# Fitting a nanobody to a putative Se/S carrier protein

This site posed a problem of mixed chemistry. Its helices, strands and C-terminal tail placed greasy leucine, isoleucine and valine side chains among amides, acids and lysines. A binder had to cover the hydrocarbon without stranding the polar groups, which give up water when buried.

The target was a putative Se/S carrier protein-like domain-containing protein from Bacilli, and the binder was a 118-residue nanobody. All structures and outcomes were computed, with each effect judged by comparing modelled interfaces, and nothing was measured.

Target: MKQFYLFVFTSTHAAMESERLLQAAQIQARLIPTPEKIIADCGLSLQFHIQALETVSQLLNQQQITTQGLYQGKQTGLHTTFEKVLVD

Starting nanobody: QVQLQESGGGLVQPGGSLRLSCAASGSISGINLVGWYRQVPGKERELVATISNERTTNFADSARGRFTISRGNAKNTVYLQMNNLKPEDTAVYYCWSLPNRRGFLGTWGQGTQVTVSS

Numbering runs sequentially along each chain, without an antibody scheme. Initially, the nanobody's framework and CDR3 lay against the target helix bearing I50 and E54, CDR2 met the strands, and CDR1 reached the tail. Each round mutated the parent sequence, meaning the best nanobody so far.

## Round 1: T50S and N100V

T50 in CDR2 hydrogen-bonded to target Y5, while N100 in CDR3 grazed the tail. With both mutations, predicted binding was weaker. Serine kept the bond and valine packed against target V87 and D88, but binder S52 lost target V85. Either mutation could have been responsible.

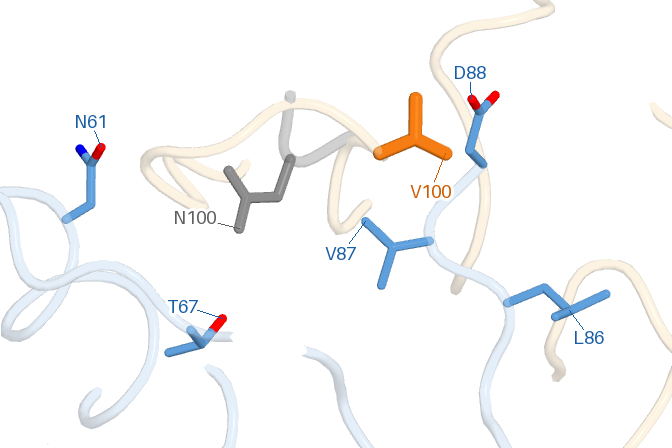
N100V near target L86, V87 and D88, with the old side chain gray, the new one orange and target residues blue. Only one of the repeated predictions is pictured each time, with dashes for its possible hydrogen bonds; some don't hold up in repeat predictions, and the text doesn't count them.

## Round 2: W96Y

W96 in CDR3 rested on target L53 and E54. Tyrosine lowered predicted affinity. It reached only E54, suggesting that the broader indole ring was needed to cover the leucine.

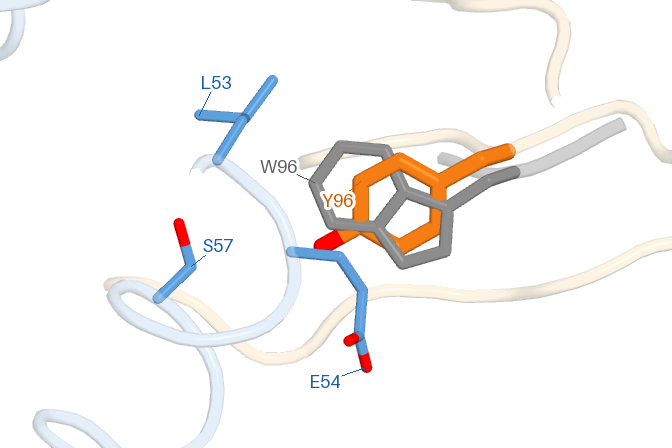
W96Y beside target L53, E54 and S57.

## Round 3: T50I

Isoleucine removed the hydroxyl through which T50 bonded to target Y5. Predicted binding was far weaker, and no reliable complex emerged. A larger, nonpolar group probably fitted poorly against the tyrosine hydroxyl.

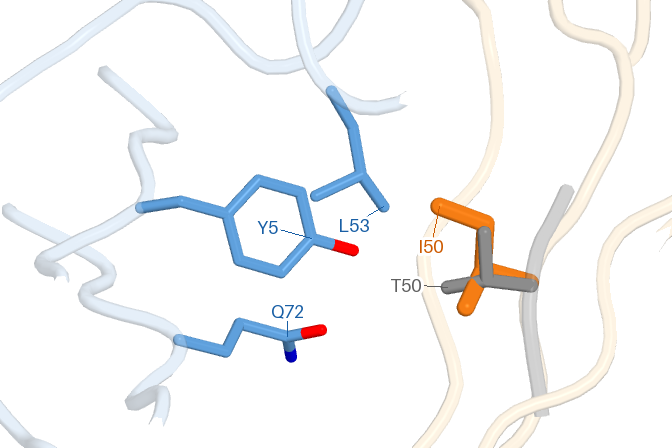
T50I near target Y5, L53 and Q72.

## Round 4: L105S

L105 in CDR3 leaned on target N61. Predicted affinity rose with serine, and L105S entered the parent sequence. Serine scarcely reached N61, so the benefit may have come from removing a greasy group from polar surroundings.

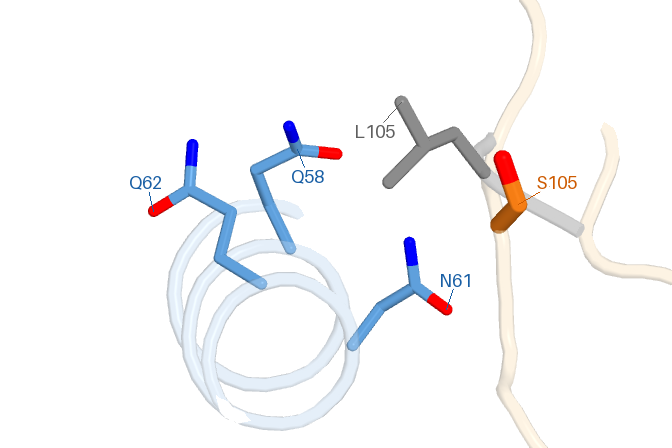
L105S near target Q58, N61 and Q62.

## Round 5: N32R and L33P

In CDR1, N32 touched target L86 and L33 touched target V85. The pair cut predicted affinity sharply, leaving the pose uncertain. Proline may have distorted the loop, or arginine may have suited the hydrophobic tail residues poorly.

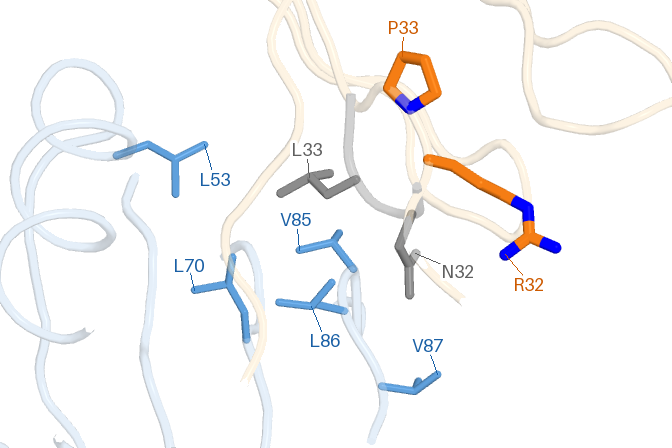
N32R and L33P, overlaid on the parent pose, near target L53, V85 and L86.

## Round 6: L33F and S105D

L33 lay against target V85, and S105 brushed target N61. Predicted binding came out weaker. Phenylalanine reached target Y5, L53, L70 and V85, while aspartate stayed peripheral. The wider contact did not explain the loss, and neither mutation was isolated.

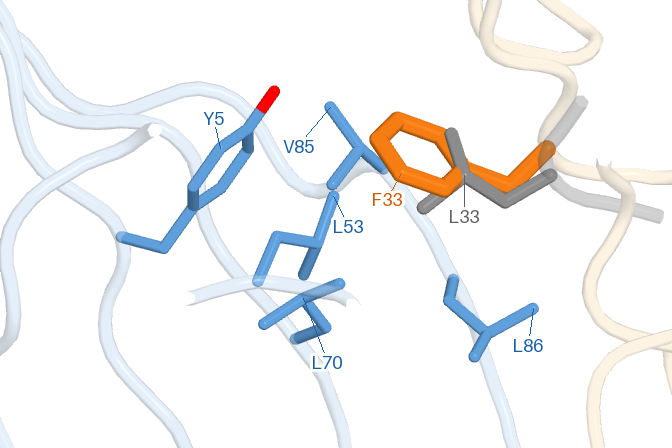
L33F among target Y5, L53, L70 and V85.

## Round 7: N58T and S105Q

N58 in CDR2 packed against target Q72, while S105 had little contact with target N61. Predicted binding was stronger, and both mutations were carried forward. Threonine hydrogen-bonded to Q72 and touched target I50, whereas glutamine still only skimmed N61. Threonine's hydroxyl and methyl plausibly suited this mixed patch, though the gain belonged to the pair.

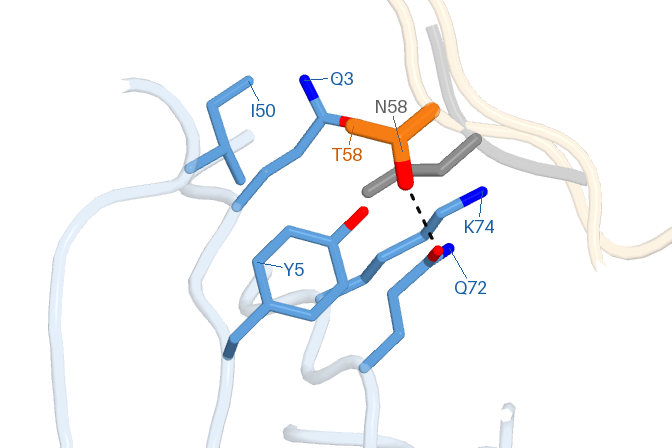
N58T near target I50 and Q72.

## Round 8: L33R and N53D

L33 now contacted target L53 and V85, and N53 in CDR2 had no steady partner. Predicted affinity fell steeply. Arginine retained only V85, aspartate found no partner, and binder L98 lost target S57. Charge among hydrophobic residues, or an acid near target E83, may have been costly.

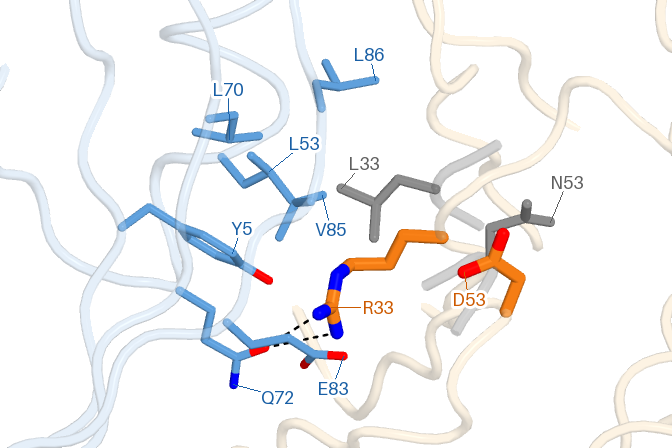
L33R and N53D near target L53, E83 and V85.

## Round 9: L33F and S52D

L33 touched target L53 and V85, and S52 in CDR2 shared that valine. The result was much weaker predicted binding. Phenylalanine added target V87 and aspartate bonded to the backbone of target L86, but binder N32 and L98 both lost L86. The tail had apparently shifted at the expense of existing packing.

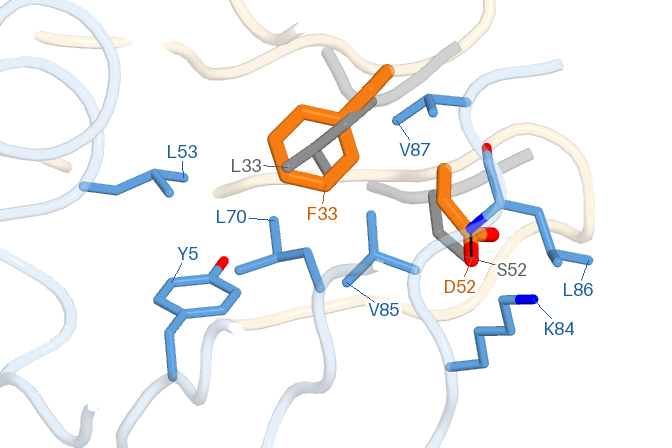
L33F and S52D near target L53, V85, L86 and V87.

## Round 10: S52W and Q105H

S52 sat against target V85, and Q105 grazed target N61. A large drop in predicted affinity followed. Tryptophan packed against target V85 and L86 and bonded to the K84 backbone, while histidine bonded to N61. However, binder N32 and L33 lost their tail contacts, perhaps displaced by the indole.

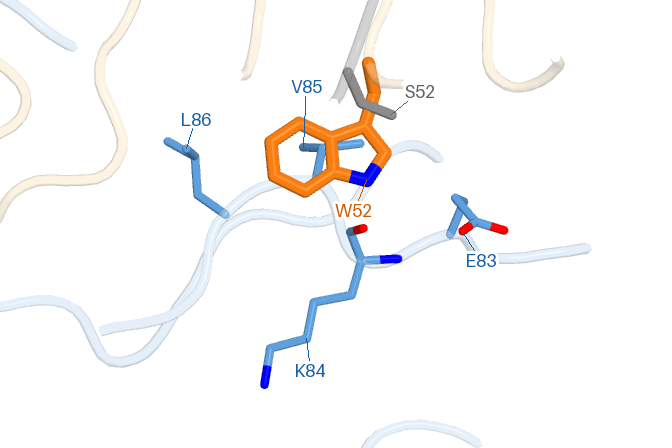
S52W beside target K84, V85 and L86.

## Round 11: T50W and F104Y

T50 bonded to target Y5, while F104 in CDR3 hardly touched target N61. Predicted binding was far weaker, with no dependable pose. Crowding at position 50 was a plausible cause, although F104Y could have contributed.

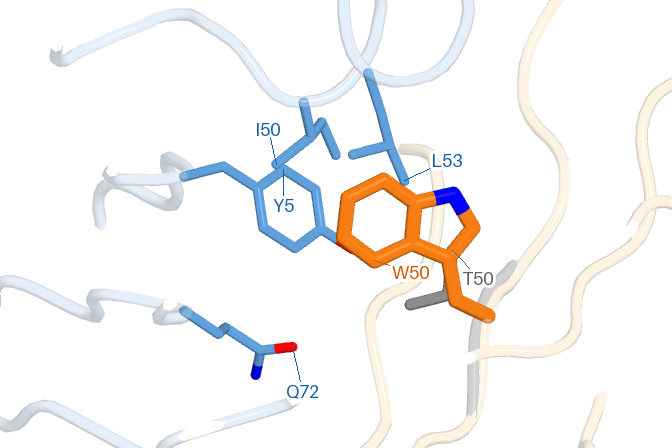
T50W, overlaid on the parent pose, near target Y5, I50 and Q72.

## Round 12: T56D

T56 in CDR2 packed against target Q72 and E83. Predicted affinity was essentially unchanged, so the parent sequence stayed. Aspartate sat close to the like-charged E83, and binder T58 traded its hydrogen bond from Q72 to target Y5. Any repulsion seemed mild or offset.

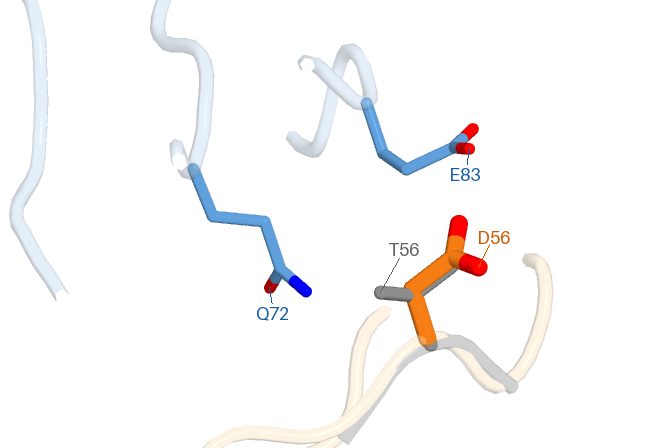
T56D beside target Q72 and E83.

## Round 13: T50Q and S52Y

T50 bonded to target Y5, and S52 touched target V85. Together the mutations greatly weakened predicted binding. Glutamine kept the bond and tyrosine covered target E83 and V85. Yet binder T57 lost its backbone bonds to target Q72 and K74, and binder Y37 its bond to target E54. Added bulk may have pried the surfaces apart.

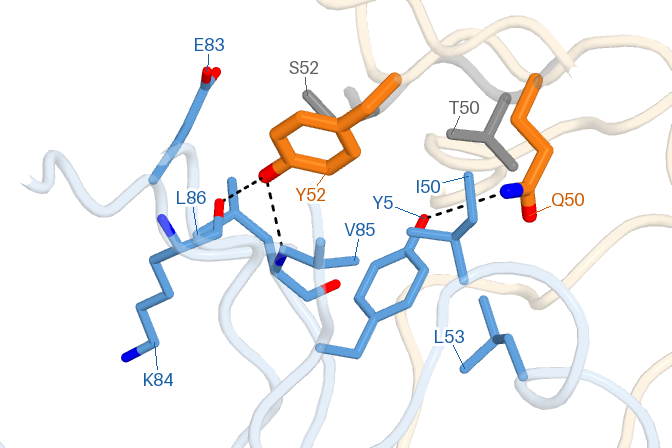
T50Q and S52Y near target Y5, E83 and V85.

## Round 14: T56L and F104W

T56 contacted target Q72 and E83, while F104 brushed target N61. Predicted binding held about level, and neither mutation was kept. Tryptophan reached target F7, G69, L70 and L86, but leucine touched only E83 and binder T58 lost its bond to Q72. Gains and losses may have cancelled.

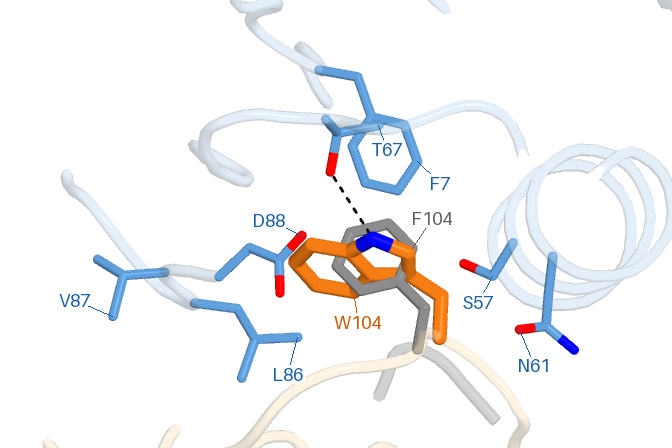
F104W near target F7, N61 and L86.

## Round 15: W96H and R101Y

W96 covered target L53 and E54, and R101 in CDR3 skimmed target V87 and D88. Predicted affinity plunged, and no pose could be trusted. A smaller ring at 96 probably hurt, as in round 2, though R101Y also removed a positive charge near the acidic tail.

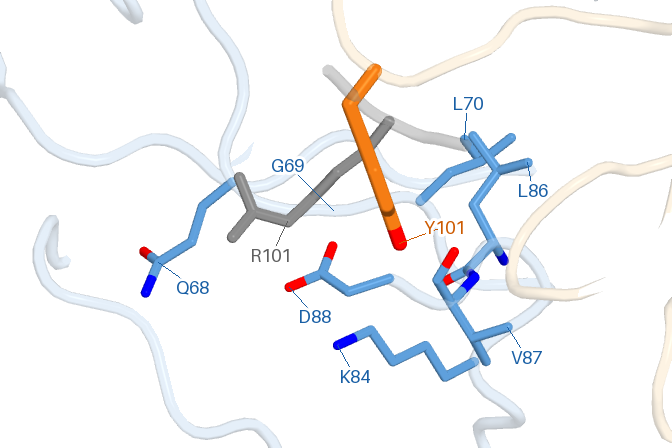
R101Y, overlaid on the parent pose, near target V87 and D88.

## Round 16: L33W and T57K

L33 packed against target L53 and V85, while T57 in CDR2 bonded through its backbone to target Q72 and K74. The variant showed far weaker predicted binding and no settled pose. Tryptophan may have been too large, or lysine may have been repelled by K74.

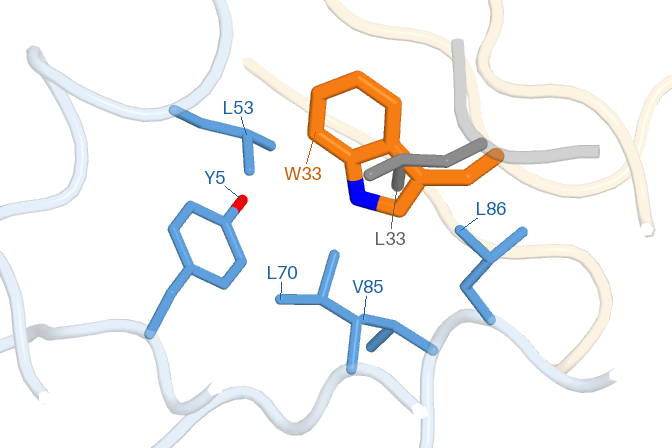
L33W near target Y5, L53 and V85.

## Round 17: N32L and R101N

N32 touched target L86, and R101 lay loosely by target V87 and D88. Predicted affinity fell. Leucine preserved the L86 contact, while asparagine had no steady partner. Losing either the amide at 32 or the attraction to D88 could have mattered.

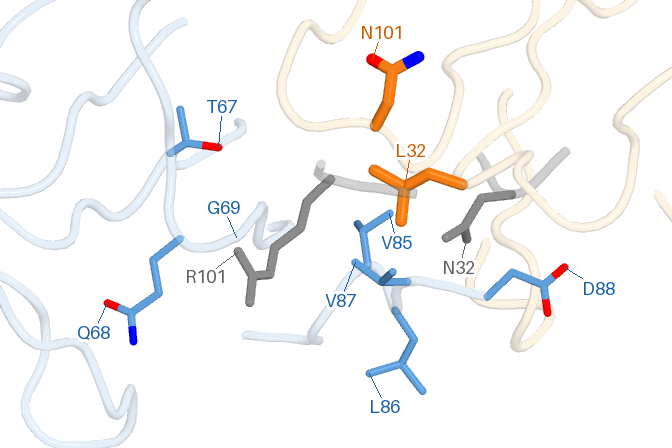
N32L and R101N near target L86, V87 and D88.

## Round 18: S52V and T56D

S52 touched target V85, and T56 touched target Q72 and E83. This combination strengthened predicted binding and became the parent sequence. Valine packed against all of those residues, while aspartate bonded to Q72 and formed a salt bridge with target K74, despite remaining near E83. Binder N53 gained a bond to E83, and binder N32 one to the target L86 backbone. Since T56D alone had been neutral, valine probably helped, by itself or by positioning the aspartate.

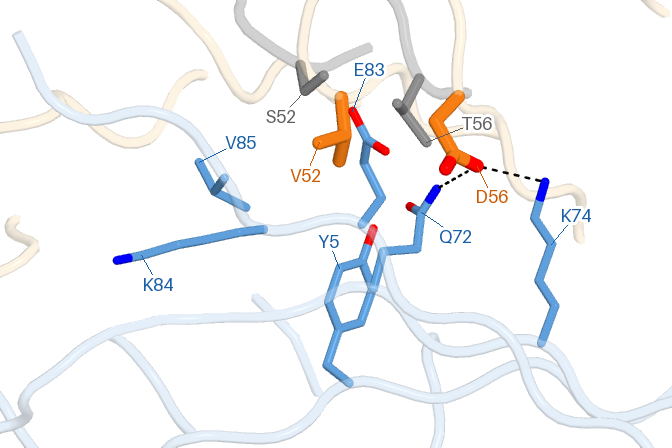
S52V and T56D near target Q72, K74, E83 and V85.

## Round 19: N53Q and G103A

N53 now hydrogen-bonded to target E83 and the backbone of K84 and L86, while G103 in CDR3 grazed target N61. Predicted binding became much weaker. Glutamine lost those bonds, alanine still hardly reached N61, and binder N32 lost L86. The longer amide probably misfitted, although alanine may also have strained CDR3.

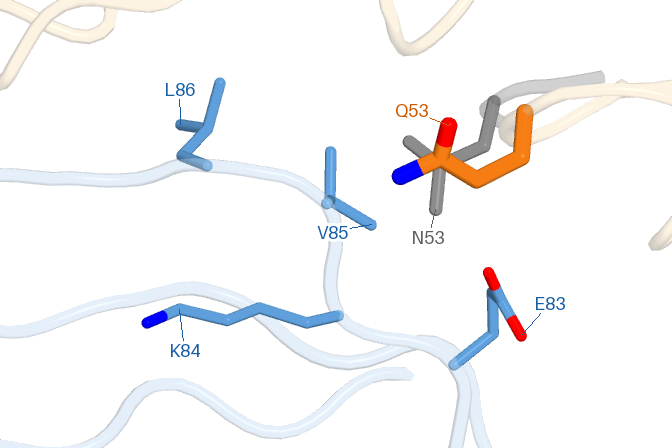
N53Q near target E83, K84 and L86.

## The resulting nanobody

The best design came from round 18 and differed from the start by S52V, T56D, N58T and L105Q. Its predicted binding was far stronger than the starting nanobody's, and its interface was modelled with confidence.

Final nanobody: QVQLQESGGGLVQPGGSLRLSCAASGSISGINLVGWYRQVPGKERELVATIVNERDTTFADSARGRFTISRGNAKNTVYLQMNNLKPEDTAVYYCWSLPNRRGFQGTWGQGTQVTVSS

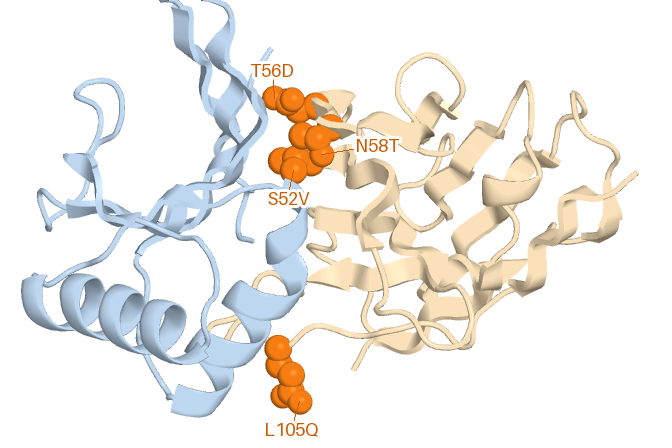
The final complex, with the target pale blue, the binder pale orange and side chains that differ from the start as orange spheres.

## What this target wants from a binder

Along the target's strands, the predictions favored compact CDR2 side chains. Threonine at binder position 50 supplied a hydroxyl for target Y5 and Q72, and threonine at 58 fitted beside target I50. Valine at 52 covered target V85, in partnership with aspartate at 56 facing target K74. Asparagine at 53 and 32 bonded to the backbone toward the target's C-terminus.

Over target L53, the predictions favored leucine at 33 and tryptophan at 96. The untested framework residues Y37, L47 and W108 held the same helix, while the backbone of binder T57 and F59 bonded to the strands. At the peripheral position 105, a neutral polar residue was preferred to leucine.

Changes to avoid were a nonpolar residue at 50 and a smaller ring at 96. Added bulk at 50, and aromatic or charged residues at 33 and 52, also accompanied weaker predicted binding, though mostly in paired mutations that left the cause uncertain. Extra contacts were a poor guide to predicted affinity when existing packing or backbone bonds were lost.